A binder for this site on D,D-heptose 1,7-bisphosphate phosphatase, from Myxococcota, faces a chemically mixed surface. Greasy side chains sit beside charged ones, and loops expose backbone groups to water. Covering the greasy parts is generally favorable, but a polar group that loses its water needs a new partner.

The target sequence is: MAGRPGIILDRDGTIIDVVRDPELGVVTTAFHPRQLRLLPGALEGMQQLVAAGFTLAIATNQPGAAKGQIPWDAIERTNGALLDLLRSEGVPIEALEVCPHHPEGGPGGDPALVGPCACRKPAPGMMTKLARTLHLEPSSTWVIGDTPSDVTAARAAGMKAALVFDPRRCELCPLRGGPEASCPSTRPDLAAPRIDRLAESIIAISARADR

The 73-residue starting minibinder is: MRFLRHGDWLIQLHKRRTAVIVTVKNKGRLVFRKEFPVEPDISFYDQFLLLQAGFKEFKRQTGVEFIPKNRLD

Predicted structure:
Amino acid sequence: MAGRPGIILDRDGTIIDVVRDPELGVVTTAFHPRQLRLLPGALEGMQQLVAAGFTLAIATNQPGAAKGQIPWDAIERTNGALLDLLRSEGVPIEALEVCPHHPEGGPGGDPALVGPCACRKPAPGMMTKLARTLHLEPSSTWVIGDTPSDVTAARAAGMKAALVFDPRRCELCPLRGGPEASCPSTRPDLAAPRIDRLAESIIAISARADR
Amino acid sequence: MRFLRHGDWLIQLHKRRTAVIVTVKNKGRLVFRKEFPVEPDISFYDQFLLLQAGFKEFKRQTGVEFIPKNRLD
């Protein structure tokens, strides 16, 4: 029996904006429900994908507890609030996968979360787990993310990759400056500044394949 | 967010049972310290607000300003 068509989304820089703190001069990821800010076109694009019959899930790296920067319960509450917000807007997220690990950790970090793992993107572990859990067909499943690590994880899982790429925002996201940013094998199948534009293309591609 | 780096500057939040301590170091040297009394069950978000308040006081006392690296105009 063939699997379902899926959409697996990254959280930060894809669904919600990063938190810019001009007083501190830093960019962080959201760690409190009050910080949740949907990116332009994100809700609309996800609504279109749900209406088109895609199964939606989230796969996110959240190493804050491993690095000693953000306690795990704050990460959990923020994710819960995001899922509630999306559901209230007609976007049911059918599964959430969170990688809590970091290879190096940081001062005051949880040592149980430090070290190698199979789930931290660009490794495909969260993608393959979601495909198994939700019965997704990898060749009909798209990963939508904002970094090269999302693209690499998608391809390693046999899935298609769509990159949210807005040049006016890319230089503000510290996560984009990591080693994965320089990987030449990270070419996405689609790129656009907003999820709603990606959704239009994904739906059109899916309709052609179904013929 | 428990610590931030801006070049040689390190801004840190230290949580104790009844205190939140904000420190700012430059090249490893302590330049600023502010202690806030708190209840032991203070939320992480409220601790972060104290980090912001401490850092604002640091800037007021020292005149140091950080220029955002990724400003788009």
């Amino acid at each position: 029996m063939a699997g379902r068509p899926g959409i697996i989304l990254d959280r930060d820089g894809t669904i919600i904006d990063v938190v810019r703190d001009p007083e501190l001069g830093v960019v962080t990821t959201a760690f409190h429900p009050r910080q949740l800010r949907l990116l332009p076109g994100a809700l609309e694009g996800m609504q279109q994908l749900v209406a088109a019959g895609f199964t939606l899930a989230i796969a996110t790296n959240q190493p804050g507890a491993a690095k000693g920067q953000i306690p795990w319960d704050a990460i959990e509450r923020t994710n819960g609030a995001l899922l509630d917000l999306l559901r209230s807007e007609g976007v049911p997220i059918e599964a959430l996968e969170v990688c809590p690990h970091h290879p190096e950790g940081g001062p005051g970090g949880d040592p149980a979360l430090v070290g190698p793992c199979a789930c931290r993107k660009p490794a495909p572990g969260m993608m393959t787990k979601l495909a198994r859990t939700l019965h997704l067909e990898p060749s009909s499943t798209w990963v939508i993310g904002d970094t090269p690590s999302d693209v690499t994880a998608a391809r390693a899982a046999g899935m298609k990759a769509a990159l949210v790429f807005d040049p006016r925002r890319c230089e503000l996201c510290p996560l984009r400056g990591g080693p994965e940013a320089s990987c030449p094998s990270t070419r996405p199948d689609l790129a656009a500044p907003r999820i709603d534009r990606l959704a239009e293309s994904i739906i059109a591609i899916s309709a052609r394949a179904d013929r | 967010m428990r610590f931030l780096r801006h070049g040689d500057w390190l801004i840190q939040l230290h949580k104790r049972r009844t205190a939140v301590i904000v420190t700012v170091k430059n090249k490893g040297r302590l330049v600023f310290r502010k202690e806030f009394p708190v209840e032991p069950d203070i939320s992480f978000y409220d601790q972060f607000l104290l980090l912001q308040a401490g850092f604002k006081e640091f800037k007021r006392q020292t005149g140091v300003e950080f220029i955002p690296k990724n400003r788009l105009d």

All structures here are computed, and each mutation's effect is inferred from a predicted interface score rather than measured. Each mutant is compared with the parent sequence, meaning the best design up to that point.

The first mutant carries F48Y, in the binder's helix. Phe48 has no contacts to report, because the starting design cannot be placed reliably on the target. The mutation is expected to help greatly, and this mutant becomes the parent sequence. Tyr48 lies against target Leu24 and Phe31 and hydrogen bonds to target Asp21. The added hydroxyl probably fixes the ring's position by giving it a polar partner.

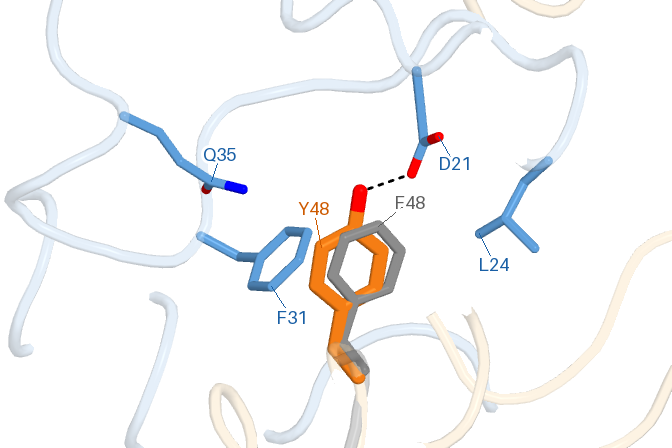
F48Y, with the old side chain in gray, the new one in orange, and target Asp21, Leu24 and Phe31 in blue. The close-ups each come from a single predicted structure, whose polar contacts are dashed; the text counts only contacts that most of the models share.

L72F changes a loop residue near the binder's C terminus that rests on target Val27. The score is about the same, so leucine stays. Phe72 finds no consistent contact, suggesting that the leucine's packing contributes little.

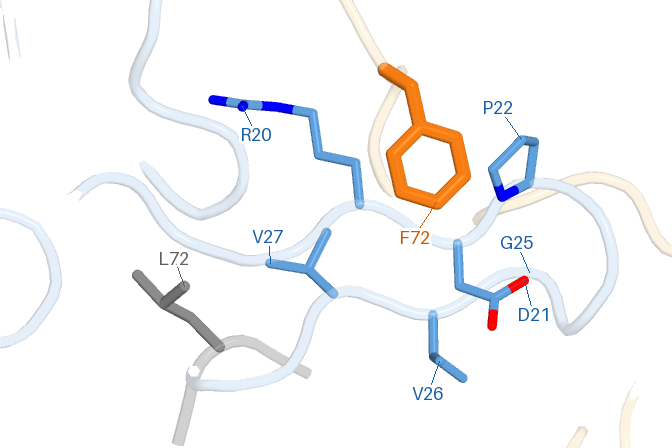
L72F near target Val26 and Val27, with the old binder overlaid on the new pose.

At the other end of the chain, M1H replaces a methionine that touches target Val26 and shares a backbone hydrogen bond with target Gln69. This mutant is far inferior by the score. It has no reliable placement, perhaps because a rigid, more polar histidine cannot fit against valine as flexible methionine does.

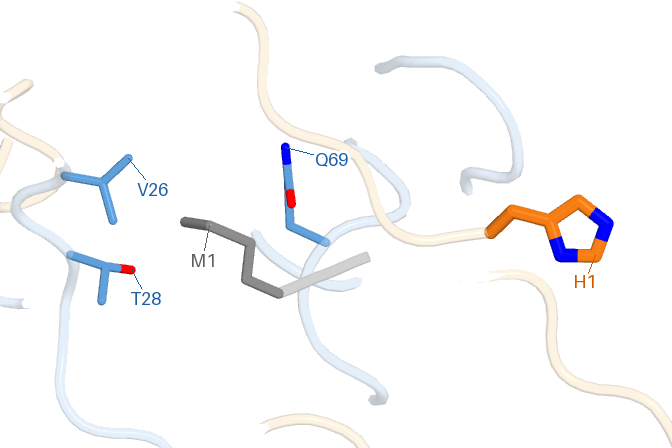
M1H overlaid on the parent's pose, near target Val26, Thr28 and Gln69.

F3L alters the binder's first strand, where Phe3 lies against target Gln69 and Pro107 and its backbone hydrogen bonds to that glutamine. The change is expected to hurt badly. Leu3 keeps the bond and the proline contact but stops packing against Gln69, and binder Pro68 leaves target Gly25. A broad, flat ring seems better able to span this surface.

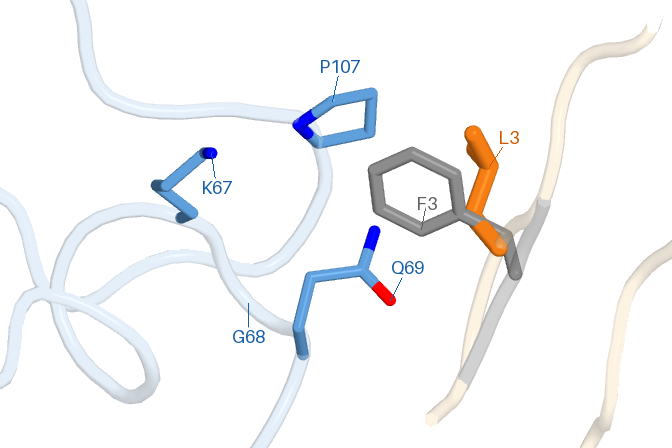
F3L beside target Gln69 and Pro107.

M1H+L72D changes both ends, where binder Met1 meets target Val26 and Gln69 and binder Leu72 meets target Val27. By the score, the pair is far inferior. The binder again has no dependable position. Since M1H does that alone, the aspartate's effect cannot be read from this mutant.

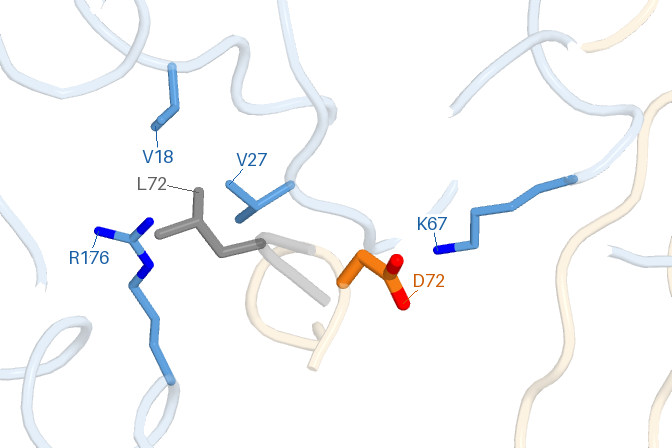
L72D near target Val27 and Lys67, with the mutant overlaid on the parent's pose.

F44Y adds a hydroxyl to a helix residue nestled against target Phe31, Ile70 and Pro71. It is expected to hurt substantially. Tyr44 retains those contacts and hydrogen bonds to the backbone of target Gln69, while binder Tyr45 gains contact with target Arg34. However, binder Arg2 loses a backbone hydrogen bond to Gln69. Accommodating the hydroxyl may disturb the binder's N terminus.

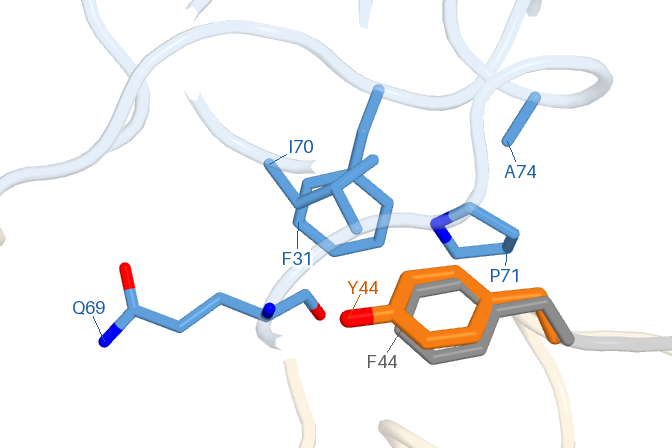
F44Y among target Phe31, Gln69, Ile70 and Pro71.

Farther along the helix, K56N shortens a lysine that lies against target Glu23. The result is far inferior by the score, even though Asn56 hydrogen bonds to that glutamate. An exposed hydrogen bond may be poor compensation for lysine's long carbon chain and its positive charge near an acid.

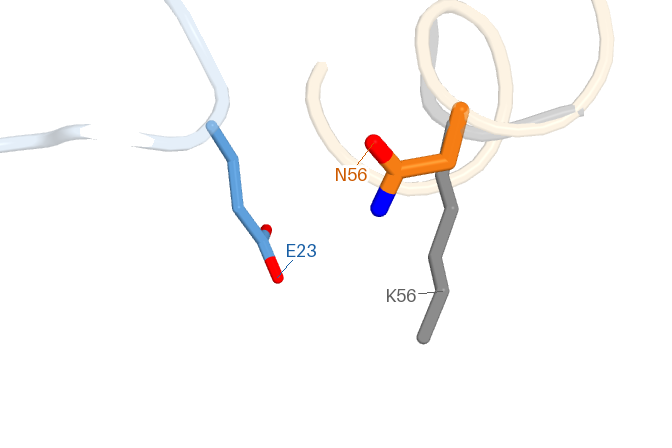
K56N beside target Glu23.

R2A trims a binder loop residue that packs against target Gln69 and hydrogen bonds to it through the backbone. This is expected to hurt a great deal, and the mutant cannot be positioned with confidence. Alanine has the same backbone groups, so the arginine side chain probably helps hold them in place.

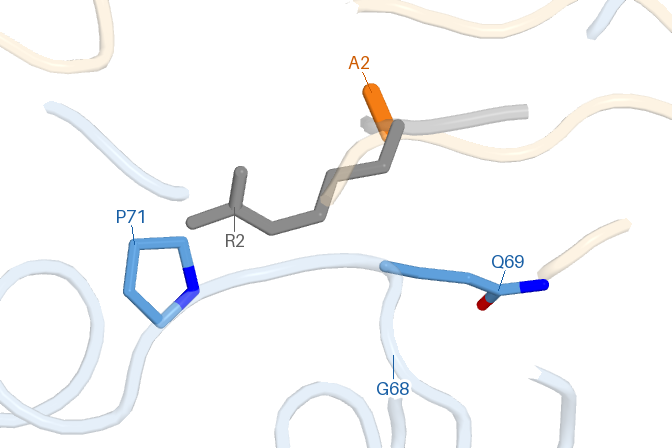
R2A near target Gly68, Gln69 and Pro71.

Q52R+K69N pairs a helix mutation with a loop mutation. Binder Gln52 hydrogen bonds to target Asp21 and touches target Leu24, while binder Lys69 has no regular partner. The mutant is superior by the score, and both mutations enter the parent sequence. Arg52 forms a salt bridge with Asp21 and lies along target Glu23 and Leu24. Asn69 only grazes target Gly25, which binder Pro68 no longer contacts. The charge pairing is a plausible cause, but neither mutation is tested alone.

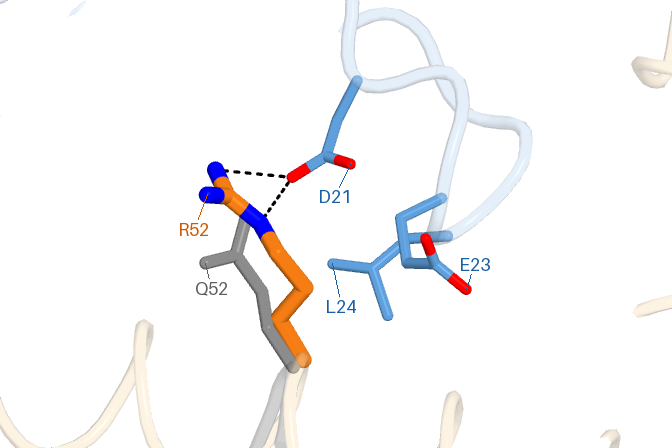
Q52R beside target Asp21, Glu23 and Leu24.

F44V puts a small, branched side chain in place of the binder ring that covers target Phe31, Ile70 and Pro71. The score rates it far inferior. Val44 touches target Phe31, Pro71 and Ala74 but misses Ile70, and binder Arg2 again loses a backbone bond to target Gln69. Taken with the tyrosine result, this suggests a close fit for phenylalanine that also supports the N terminus.

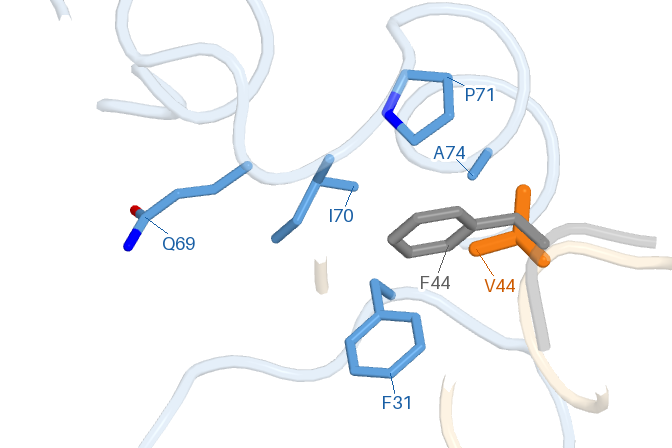
F44V among target Phe31, Ile70, Pro71 and Ala74.

F3E+N69K replaces the binder ring lying on target Gln69 and Pro107, along with the asparagine that skims target Gly25. Together they are expected to hurt. Glu3 keeps only the backbone bond to Gln69, while Lys69 still just brushes Gly25. Lost ring packing would agree with F3L, though the two effects cannot be separated here.

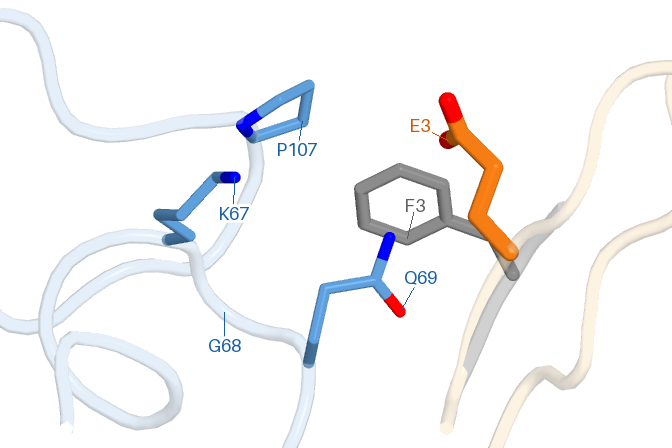
F3E near target Lys67, Gln69 and Pro107.

L72M swaps the binder leucine on target Val27 for a more flexible side chain. The score hardly moves, and the parent sequence stands. Met72 touches target Thr28 and makes backbone hydrogen bonds with target Val27 and Lys67. These contacts bring no evident gain, possibly because the tail is mobile.

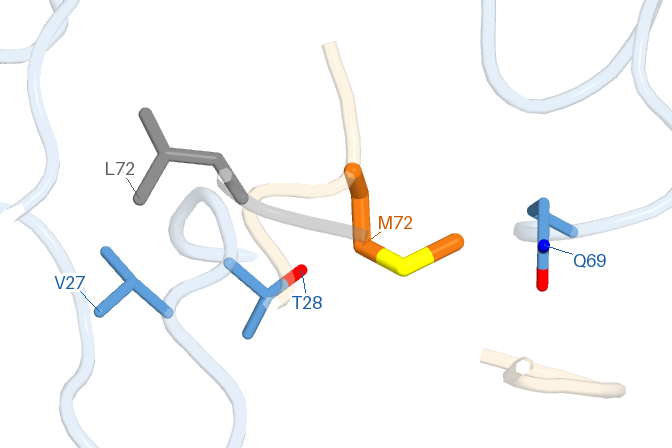
L72M near target Val27 and Thr28, with the old binder overlaid on the new pose.

L72V shortens that same leucine next to target Val27. It is expected to make little difference and is not kept. Val72 settles on target Val26 instead, so this position appears to tolerate several hydrophobic shapes.

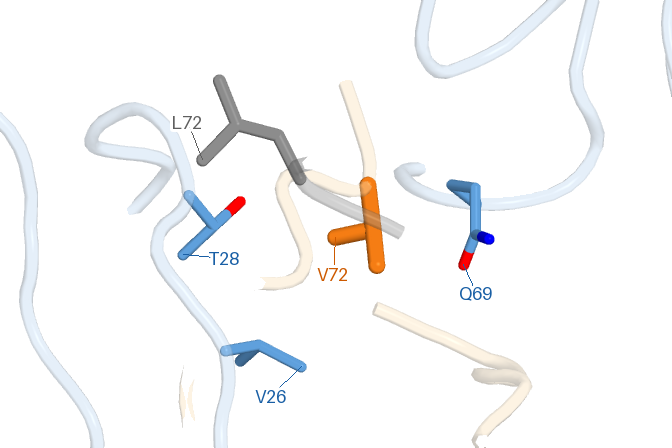
L72V near target Val26 and Thr28, with the old binder overlaid on the new pose.

N70Y enlarges a binder loop residue that makes only glancing contact with target Glu171 and Leu172. Superior by the score, this mutant becomes the parent sequence. Tyr70 spreads across target Arg20, Gly25, Val26 and Val27, and binder Pro68 returns to Gly25. The large ring likely anchors the loop on a surface that asparagine leaves uncovered.

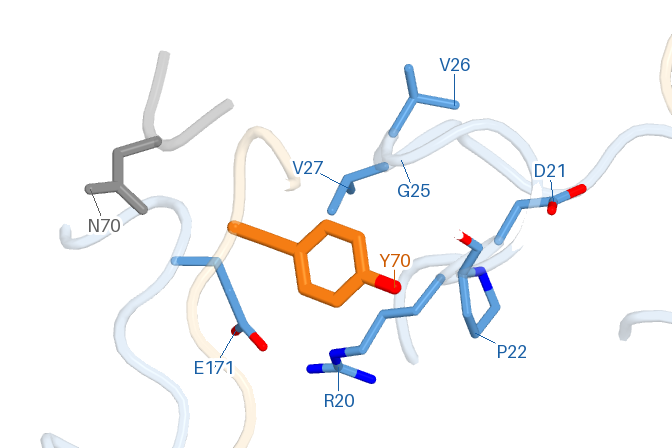
N70Y near target Arg20, Gly25, Val26 and Val27, with the old binder overlaid on the new pose.

Y48F+L51Q changes two helix residues that touch target Leu24, of which Tyr48 also meets target Phe31 and hydrogen bonds to target Asp21. The combination is expected to hurt severely. Phe48 keeps its packing but loses the bond, Gln51 scarcely reaches Leu24, and binder Arg2 loses a backbone bond to target Gln69. The F48Y result points to the missing hydroxyl, although a polar residue at position 51 may add to the cost.

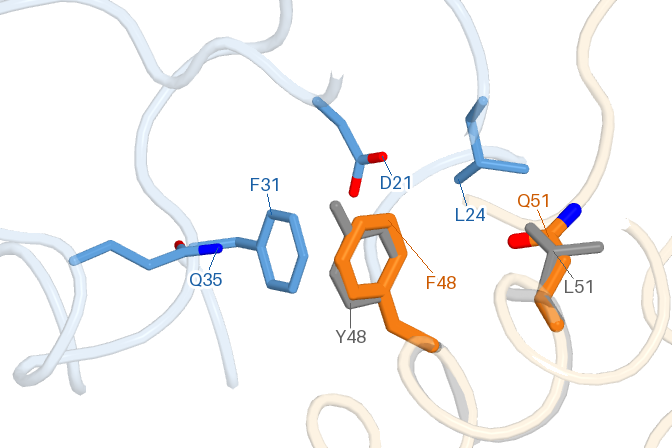
Y48F+L51Q beside target Asp21, Leu24 and Phe31.

The best design overall carries F48Y+Q52R+K69N+N70Y. It is far superior to the start by the score, and its interface is predicted with confidence.

Its sequence is: MRFLRHGDWLIQLHKRRTAVIVTVKNKGRLVFRKEFPVEPDISFYDQYLLLRAGFKEFKRQTGVEFIPNYRLD

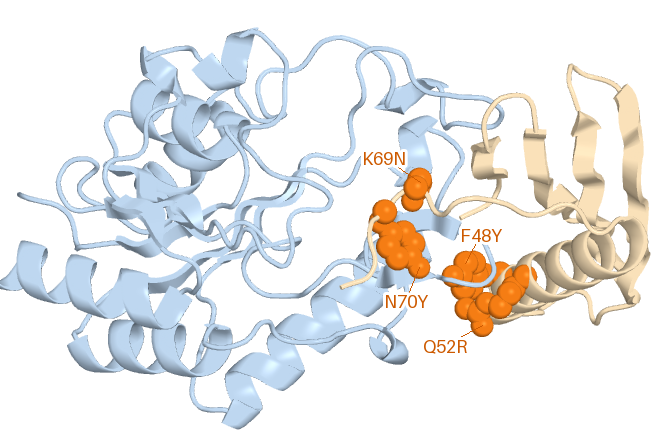
The final complex, with the target in pale blue, the binder in pale orange, and side chains that differ from the start as orange spheres.

The predictions favor a binder helix that combines hydrophobic cover with partners for the target's acids. Phe44 fits the target's Phe31, Ile70 and Pro71 patch, while Tyr48 both packs and bonds to target Asp21. Binder Leu51 and Phe55 cover target Leu24. Long, positive side chains line the acidic edge, with binder Arg52 at target Asp21 and binder Lys56 and Lys59 at target Glu23, although positions 55 and 59 are untested.

Beyond the helix, the predictions favor keeping binder Met1, Arg2 and Phe3, whose backbones engage target Gln69, and placing tyrosine at binder position 70 over target Gly25 to Val27. Binder position 72 accepts various hydrophobic residues. The changes to avoid are those that disturb the N-terminal segment, shrink or hydroxylate Phe44, shorten Lys56 or remove Tyr48's hydroxyl. A new hydrogen bond is no guarantee of better predicted binding when an existing contact is lost along the way.